Engineer: A phenylalanine sits in a loop of our target, a DUF3006 family protein from Psychrobacillus, with a second one right beside it. The binder is a nanobody, numbered sequentially rather than by an antibody scheme.

Target: MKKTYTLDRFDNFFGVFLLRSDESEQLLIPNGLIDNSIKEGDIVEIQKTEYSYDIALLKEETEQIKDKESSLLDQLKNNK

Starting nanobody: QVQLQESGGGLVQAGGSLRLSCTYSGQTSDLLLFGWFRQAPGKERETVATINYRSGVAQYADAVKGRFTISRDNAKDTVYLEMNSLKPEDTAVYYCASMTFSIVLSEWDNWGQGTQVTVSS

Predicted starting complex, target first:
Amino acid sequence: MKKTYTLDRFDNFFGVFLLRSDESEQLLIPNGLIDNSIKEGDIVEIQKTEYSYDIALLKEETEQIKDKESSLLDQLKNNK
Amino acid sequence: QVQLQESGGGLVQAGGSLRLSCTYSGQTSDLLLFGWFRQAPGKERETVATINYRSGVAQYADAVKGRFTISRDNAKDTVYLEMNSLKPEDTAVYYCASMTFSIVLSEWDNWGQGTQVTVSS
């Protein structure tokens, strides 16, 4: 079963992923199991495998969130 | 489930070395990590080091990097913490723990009883 997360942050041990349907739920994945191309703020789809996790960047959804945030900031800045 | 037992704690002078052992037994099929934790009186328990059960890749807290080494010996079903250049600040009860795979929530599921490490100045 695949679920969608946002990579919130890294600490010394884990990437901390927040479940997008309920951000009070965290999934901690050891740093060594996270591909270096995945950055904080990325939206990913995660599936448990037998001995690891499959983490796939949802590039289009990540870009859409960044675009929406930029548009919202422009709206707030113009306040008109 | 996995059962964990720590040993090797004791009294050591600052600058000294000590090796802790954590013997594990039981069902290991769902294991992701072993970890060492410590808790000093009046302080919150903190993660010291972790090791991936299958890959052997280790991670460390900043306070212990370059001084502590986590390792495992699968032939002896044991995880080790080699502690060098010990400081009085390293005084704590040390715990071994294990974490299983999860897709929703990651938790340290199994804990040992703890072993006291005391570093005198």

Analyst: That residue is the target's F13, and the nanobody's T47, T50 and Q59 lie against it. CDR1 meets the target's F14 and P30, while CDR3 reaches its strands around Y5 and Y53. Every structure and binding effect here comes from computation, not experiment.

Engineer: Is the F101E variant, in CDR3, predicted to bind more strongly?

Analyst: No, far more weakly. F101 rests against the target's K48, Y51, S52 and Y53, whereas the glutamate variant has no reliable pose. A charge probably suits this tyrosine-lined patch poorly, despite the lysine.

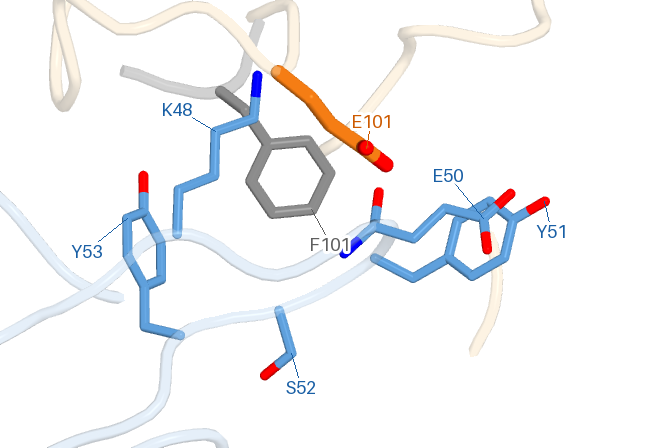
F101E laid onto the earlier pose near the target's K48, Y51 and Y53, with the old side chain gray, the new one orange and target residues blue. Throughout, dashed lines are the polar contacts of just the one model drawn; a bond that most other predictions lack is treated as absent in the text.

Engineer: Does S102T, next door, make the binder stickier?

Analyst: No, it is modelled as about equally sticky. Both residues hydrogen-bond to the target's Y53 through their backbone, which may explain the tolerance. The binder's I103 gains contact with Y53, to no clear benefit, so serine stays.

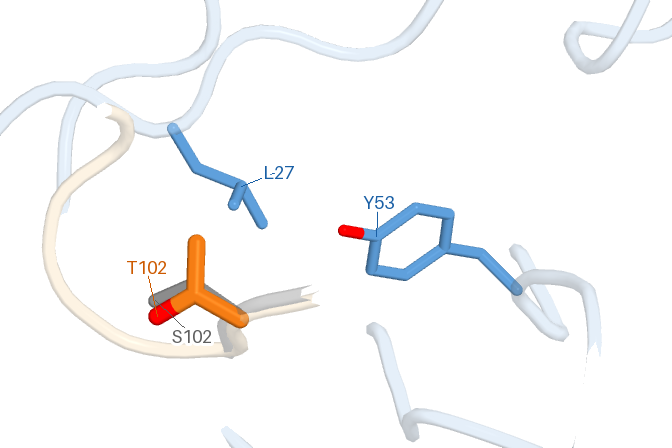
S102T with the target's L27 and Y53.

Engineer: Is the effect of R54I, in CDR2, positive, negative or null?

Analyst: Strongly negative, in the prediction. R54 lies against the target's Y51, and with isoleucine the complex cannot be placed confidently. Arginine's reach and charge can both favor an aromatic ring, and a short, branched side chain presumably cannot substitute.

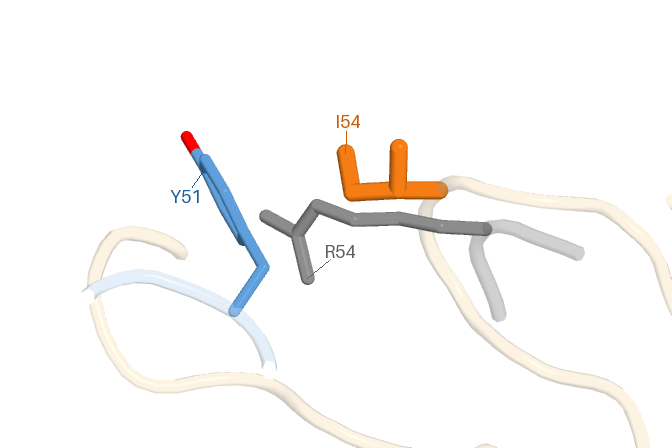
R54I with the target's Y51.

Engineer: Is N52L+I103M+V104G expected to bind more strongly?

Analyst: Yes, and it becomes the best design so far. In CDR2, N52 only grazes the target's L33, but leucine settles against its P30, G32 and L33. In CDR3, M103 keeps isoleucine's contacts with the target's I46 and Q47 and its backbone hydrogen bond to Y5. It adds a backbone bond to K3 and packing against K3, K48 and Y53, while G104 gives up valine's contact with K3. Fuller nonpolar packing may explain the gain, but no single swap can be credited.

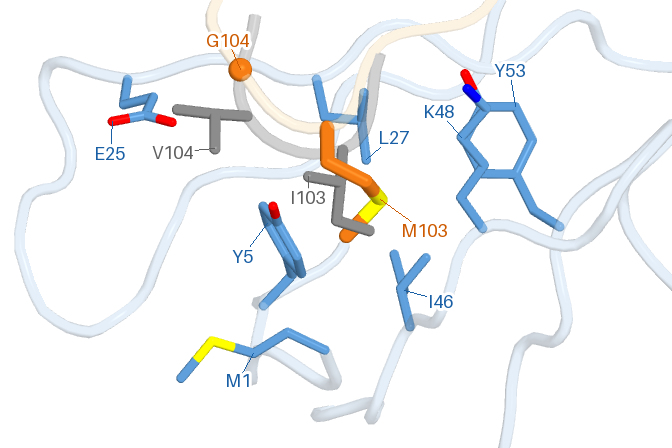
I103M+V104G with target residues including Y5, I46, K48 and Y53.

Engineer: On that design, does L33R in CDR1 make the binder stickier?

Analyst: No, it is computed to be much less sticky. The binder's L33 sits against the target's F14 and P30, and arginine leaves no trustworthy pose. A long, charged side chain likely fits those nonpolar rings badly.

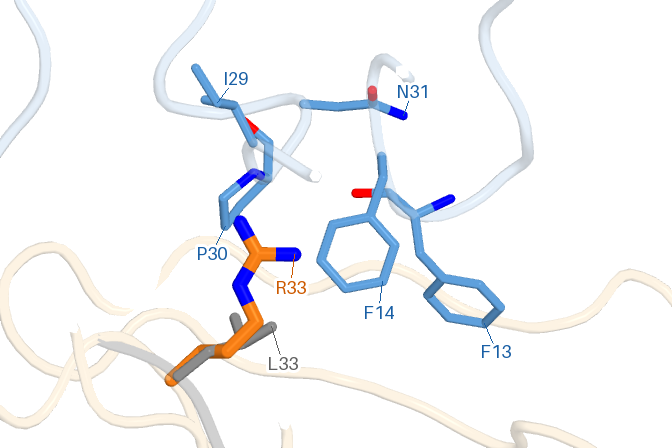
L33R laid onto the earlier pose near the target's F13, F14 and P30.

Engineer: What effect does W108V, in CDR3, have on affinity?

Analyst: A large negative one is predicted. W108 leans on the target's F14, while valine makes no lasting contact with the target. It seems too small to replace the broad indole ring.

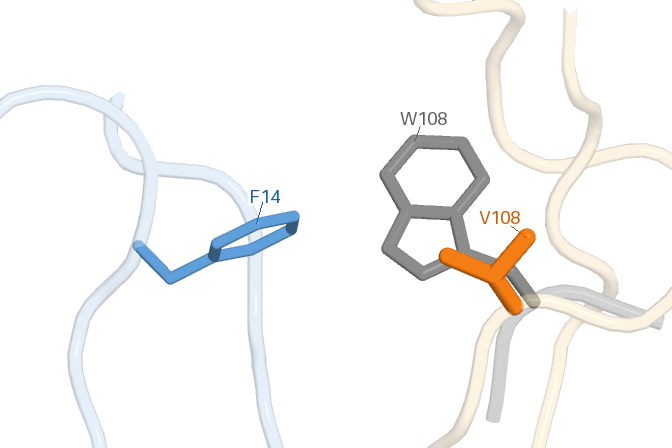
W108V with the target's F14.

Engineer: Does the L32P variant, in CDR1, bind more strongly?

Analyst: No, it is predicted to bind far more weakly. Proline loses leucine's contact with the target's P30. The binder's F101 and M103 pick up the target's L33 and L27 respectively, but M103 loses its packing on K3 and its backbone bonds to K3 and Y5. Proline may reshape CDR1 and shift the whole fit.

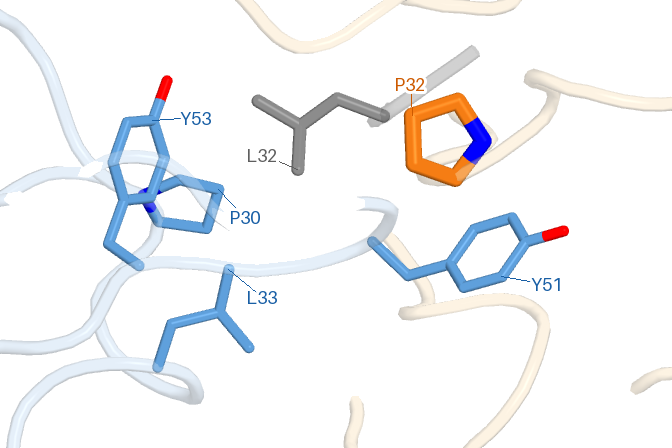
L32P with the target's P30, L33, Y51 and Y53.

Engineer: Does L33Y make the binder stickier?

Analyst: No, much less sticky in the model, with no dependable pose. Tyrosine is uncharged, so arginine's charge is probably not the whole story. Both may be too big for leucine's place against the target's F14 and P30.

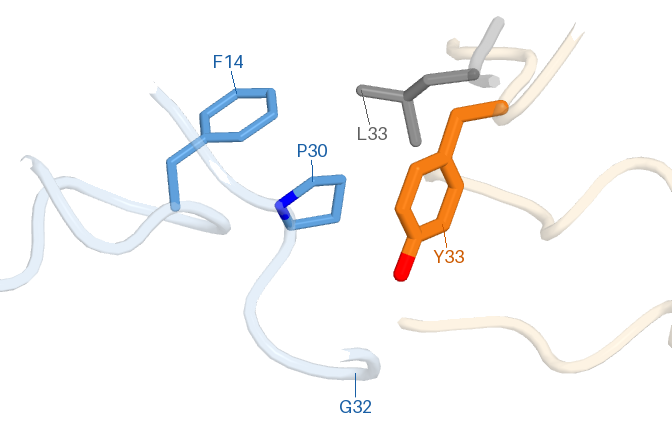
L33Y with the target's F14, P30 and G32.

Engineer: Is the effect of F101W positive, negative or null?

Analyst: Negative, as computed. Of phenylalanine's target partners, tryptophan keeps only K48, losing Y51, S52 and Y53. The binder's M103 also loses its hold on K3 and its backbone bond to Y5. The larger ring apparently does not fit and disturbs CDR3.

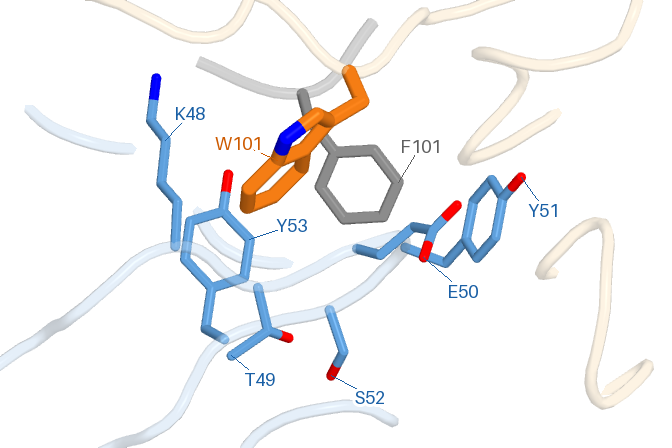
F101W with the target's K48 through Y53.

Engineer: Is T50A, in CDR2, predicted to strengthen binding?

Analyst: No, it weakens it greatly. The binder's T50 touches the target's F13, and the alanine variant finds no convincing pose. Trimming threonine may leave a gap beside that ring.

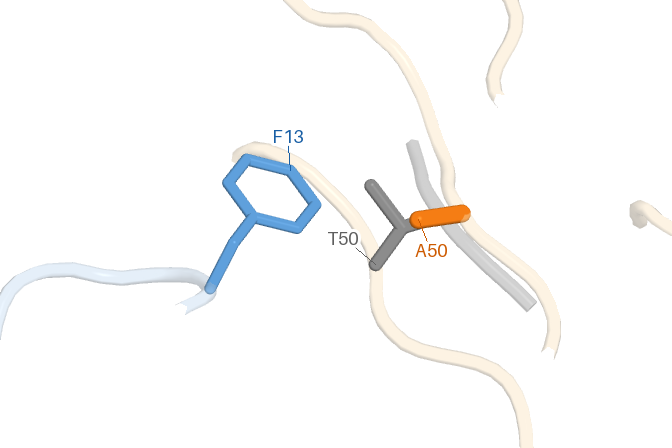
T50A with the target's F13.

Engineer: Does S29H, in CDR1, make it stickier?

Analyst: No, the prediction is about the same. Serine and histidine both merely brush the target's Y51, so the added ring seems to find little to grip.

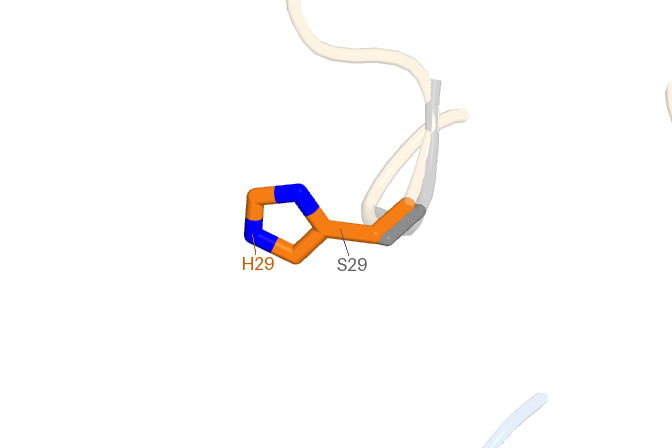
S29H, with no target residue close enough to draw.

Engineer: Which way does S106V, in CDR3, move affinity?

Analyst: Downward, in the model. S106 hydrogen-bonds to the backbone of the target's L28 and pairs backbone to backbone with Q26. Valine still touches L28 but loses both bonds, and the binder's M103 again loses its hold on K3 and its bond to Y5. The serine hydroxyl probably helps position the loop.

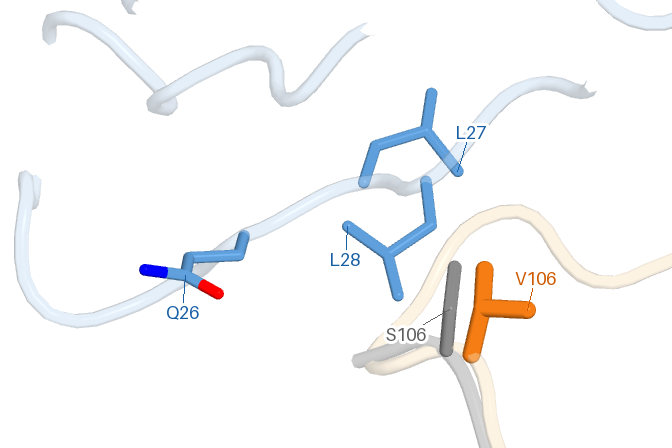
S106V with the target's Q26, L27 and L28.

Engineer: Is the S29Q variant expected to bind more strongly?

Analyst: No, it appears comparable. Serine's faint touch on the target's Y51 gives way to no persistent contact, apparently at little cost.

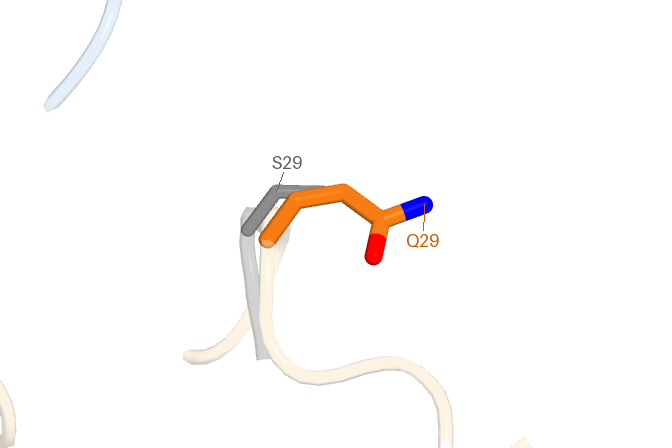
S29Q, with no target residue near enough to show.

Engineer: Does S29L make it stickier?

Analyst: No, it is modelled as about equally sticky. Leucine makes no steady contact either. With three different side chains changing little, this position seems peripheral, and serine stays.

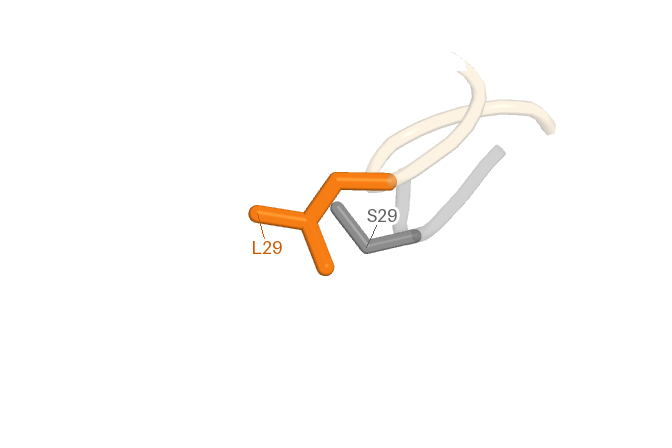
S29L, with no target residue within drawing range.

Engineer: Is the effect of L105N, in CDR3, positive, negative or null?

Analyst: Positive, by prediction, making this the best design so far. Leucine hardly reaches the target's E25 and Q26, while asparagine lies against E25 and hydrogen-bonds to the backbone of Q26. A small amide plausibly suits this polar stretch of strand better than a hydrocarbon does.

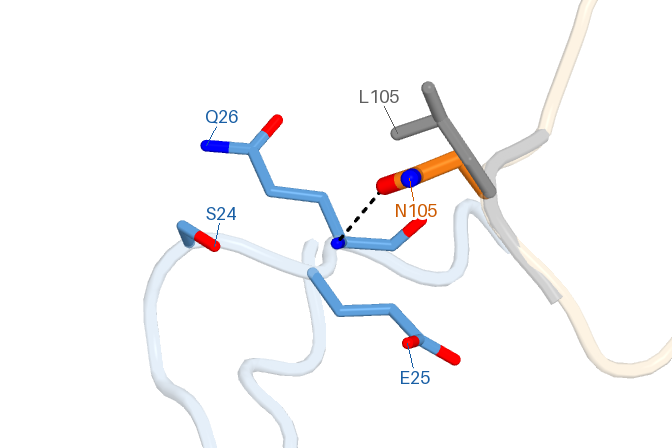
L105N with the target's S24, E25 and Q26.

Engineer: With N105 kept, is L33F predicted to bind more strongly?

Analyst: No, far more weakly. Phenylalanine touches the target's F14 and P30 just as leucine does, so the contacts don't explain the drop. A tight size or shape requirement would fit all three swaps here.

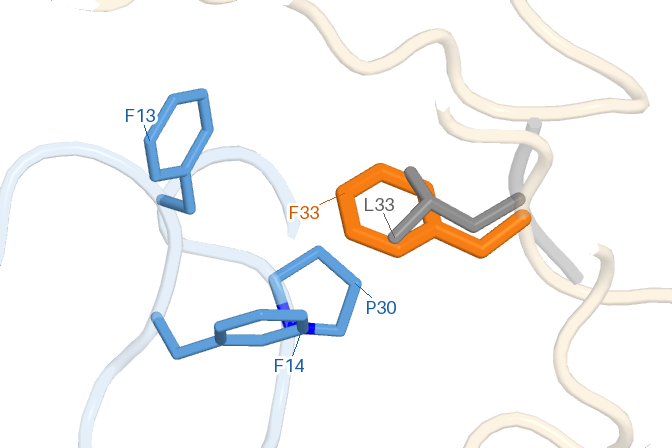
L33F with the target's F13, F14 and P30.

Engineer: Does F101P make the binder stickier?

Analyst: Yes, it is predicted to be stickier, and the swap is kept. In the best design so far, F101 contacts the target's K48, S52 and Y53. Proline keeps these and adds Y51, although the binder's M103 loses Y53. A compact nonpolar ring may fit where charged glutamate and bulky tryptophan do not, and it may also stiffen CDR3.

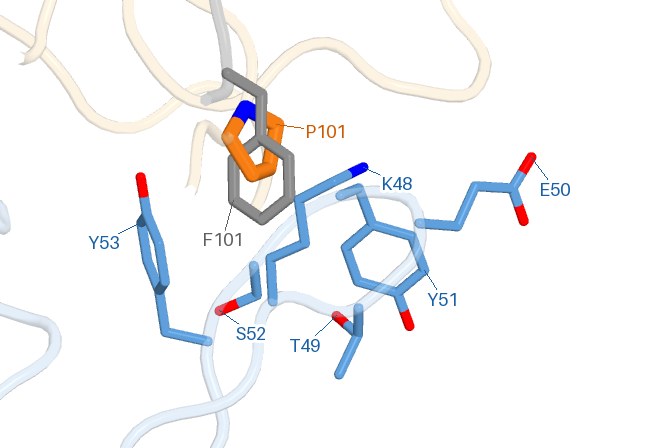
F101P with the target's K48 through Y53.

Engineer: Which design comes out best overall?

Analyst: The one carrying N52L+F101P+I103M+V104G+L105N. It has a confidently modelled interface and is predicted to bind far better than the starting nanobody.

Final nanobody: QVQLQESGGGLVQAGGSLRLSCTYSGQTSDLLLFGWFRQAPGKERETVATILYRSGVAQYADAVKGRFTISRDNAKDTVYLEMNSLKPEDTAVYYCASMTPSMGNSEWDNWGQGTQVTVSS

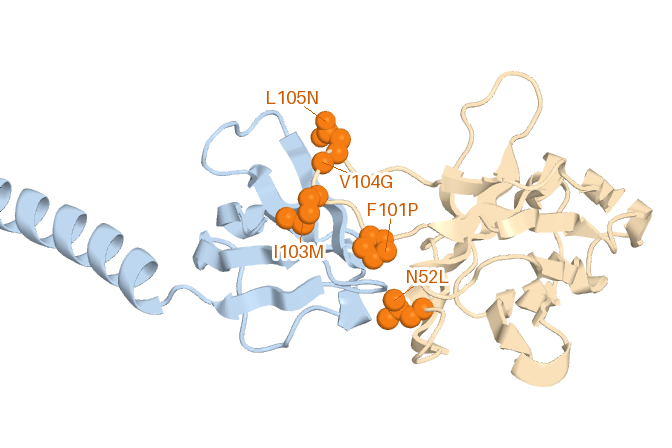
The final complex, with the target pale blue, the binder pale orange and side chains that differ from the start as orange spheres.

Engineer: So what does this target want from a binder?

Analyst: The predictions favor close-fitting cover for its rings: binder T50 against F13, W108 against F14, leucines at 32 and 33 over P30, and R54 against Y51. At binder position 101, they favor a nonpolar residue of modest size beside the target's Y51 and Y53, with proline the best tried.

Along the target's E25 to L28, they favor small hydrogen-bonding side chains, namely the binder's N105 and S106. Binder L52, M103 and G104 are supported only as a set, and weaker variants repeatedly lose M103's backbone bonds to the target's K3 and Y5. Binder position 29 is tolerant, and 102 accepts threonine.

They argue against shrinking the binder's T50, R54 or W108, enlarging its L33, and placing proline at 32, glutamate or tryptophan at 101, or valine at 106.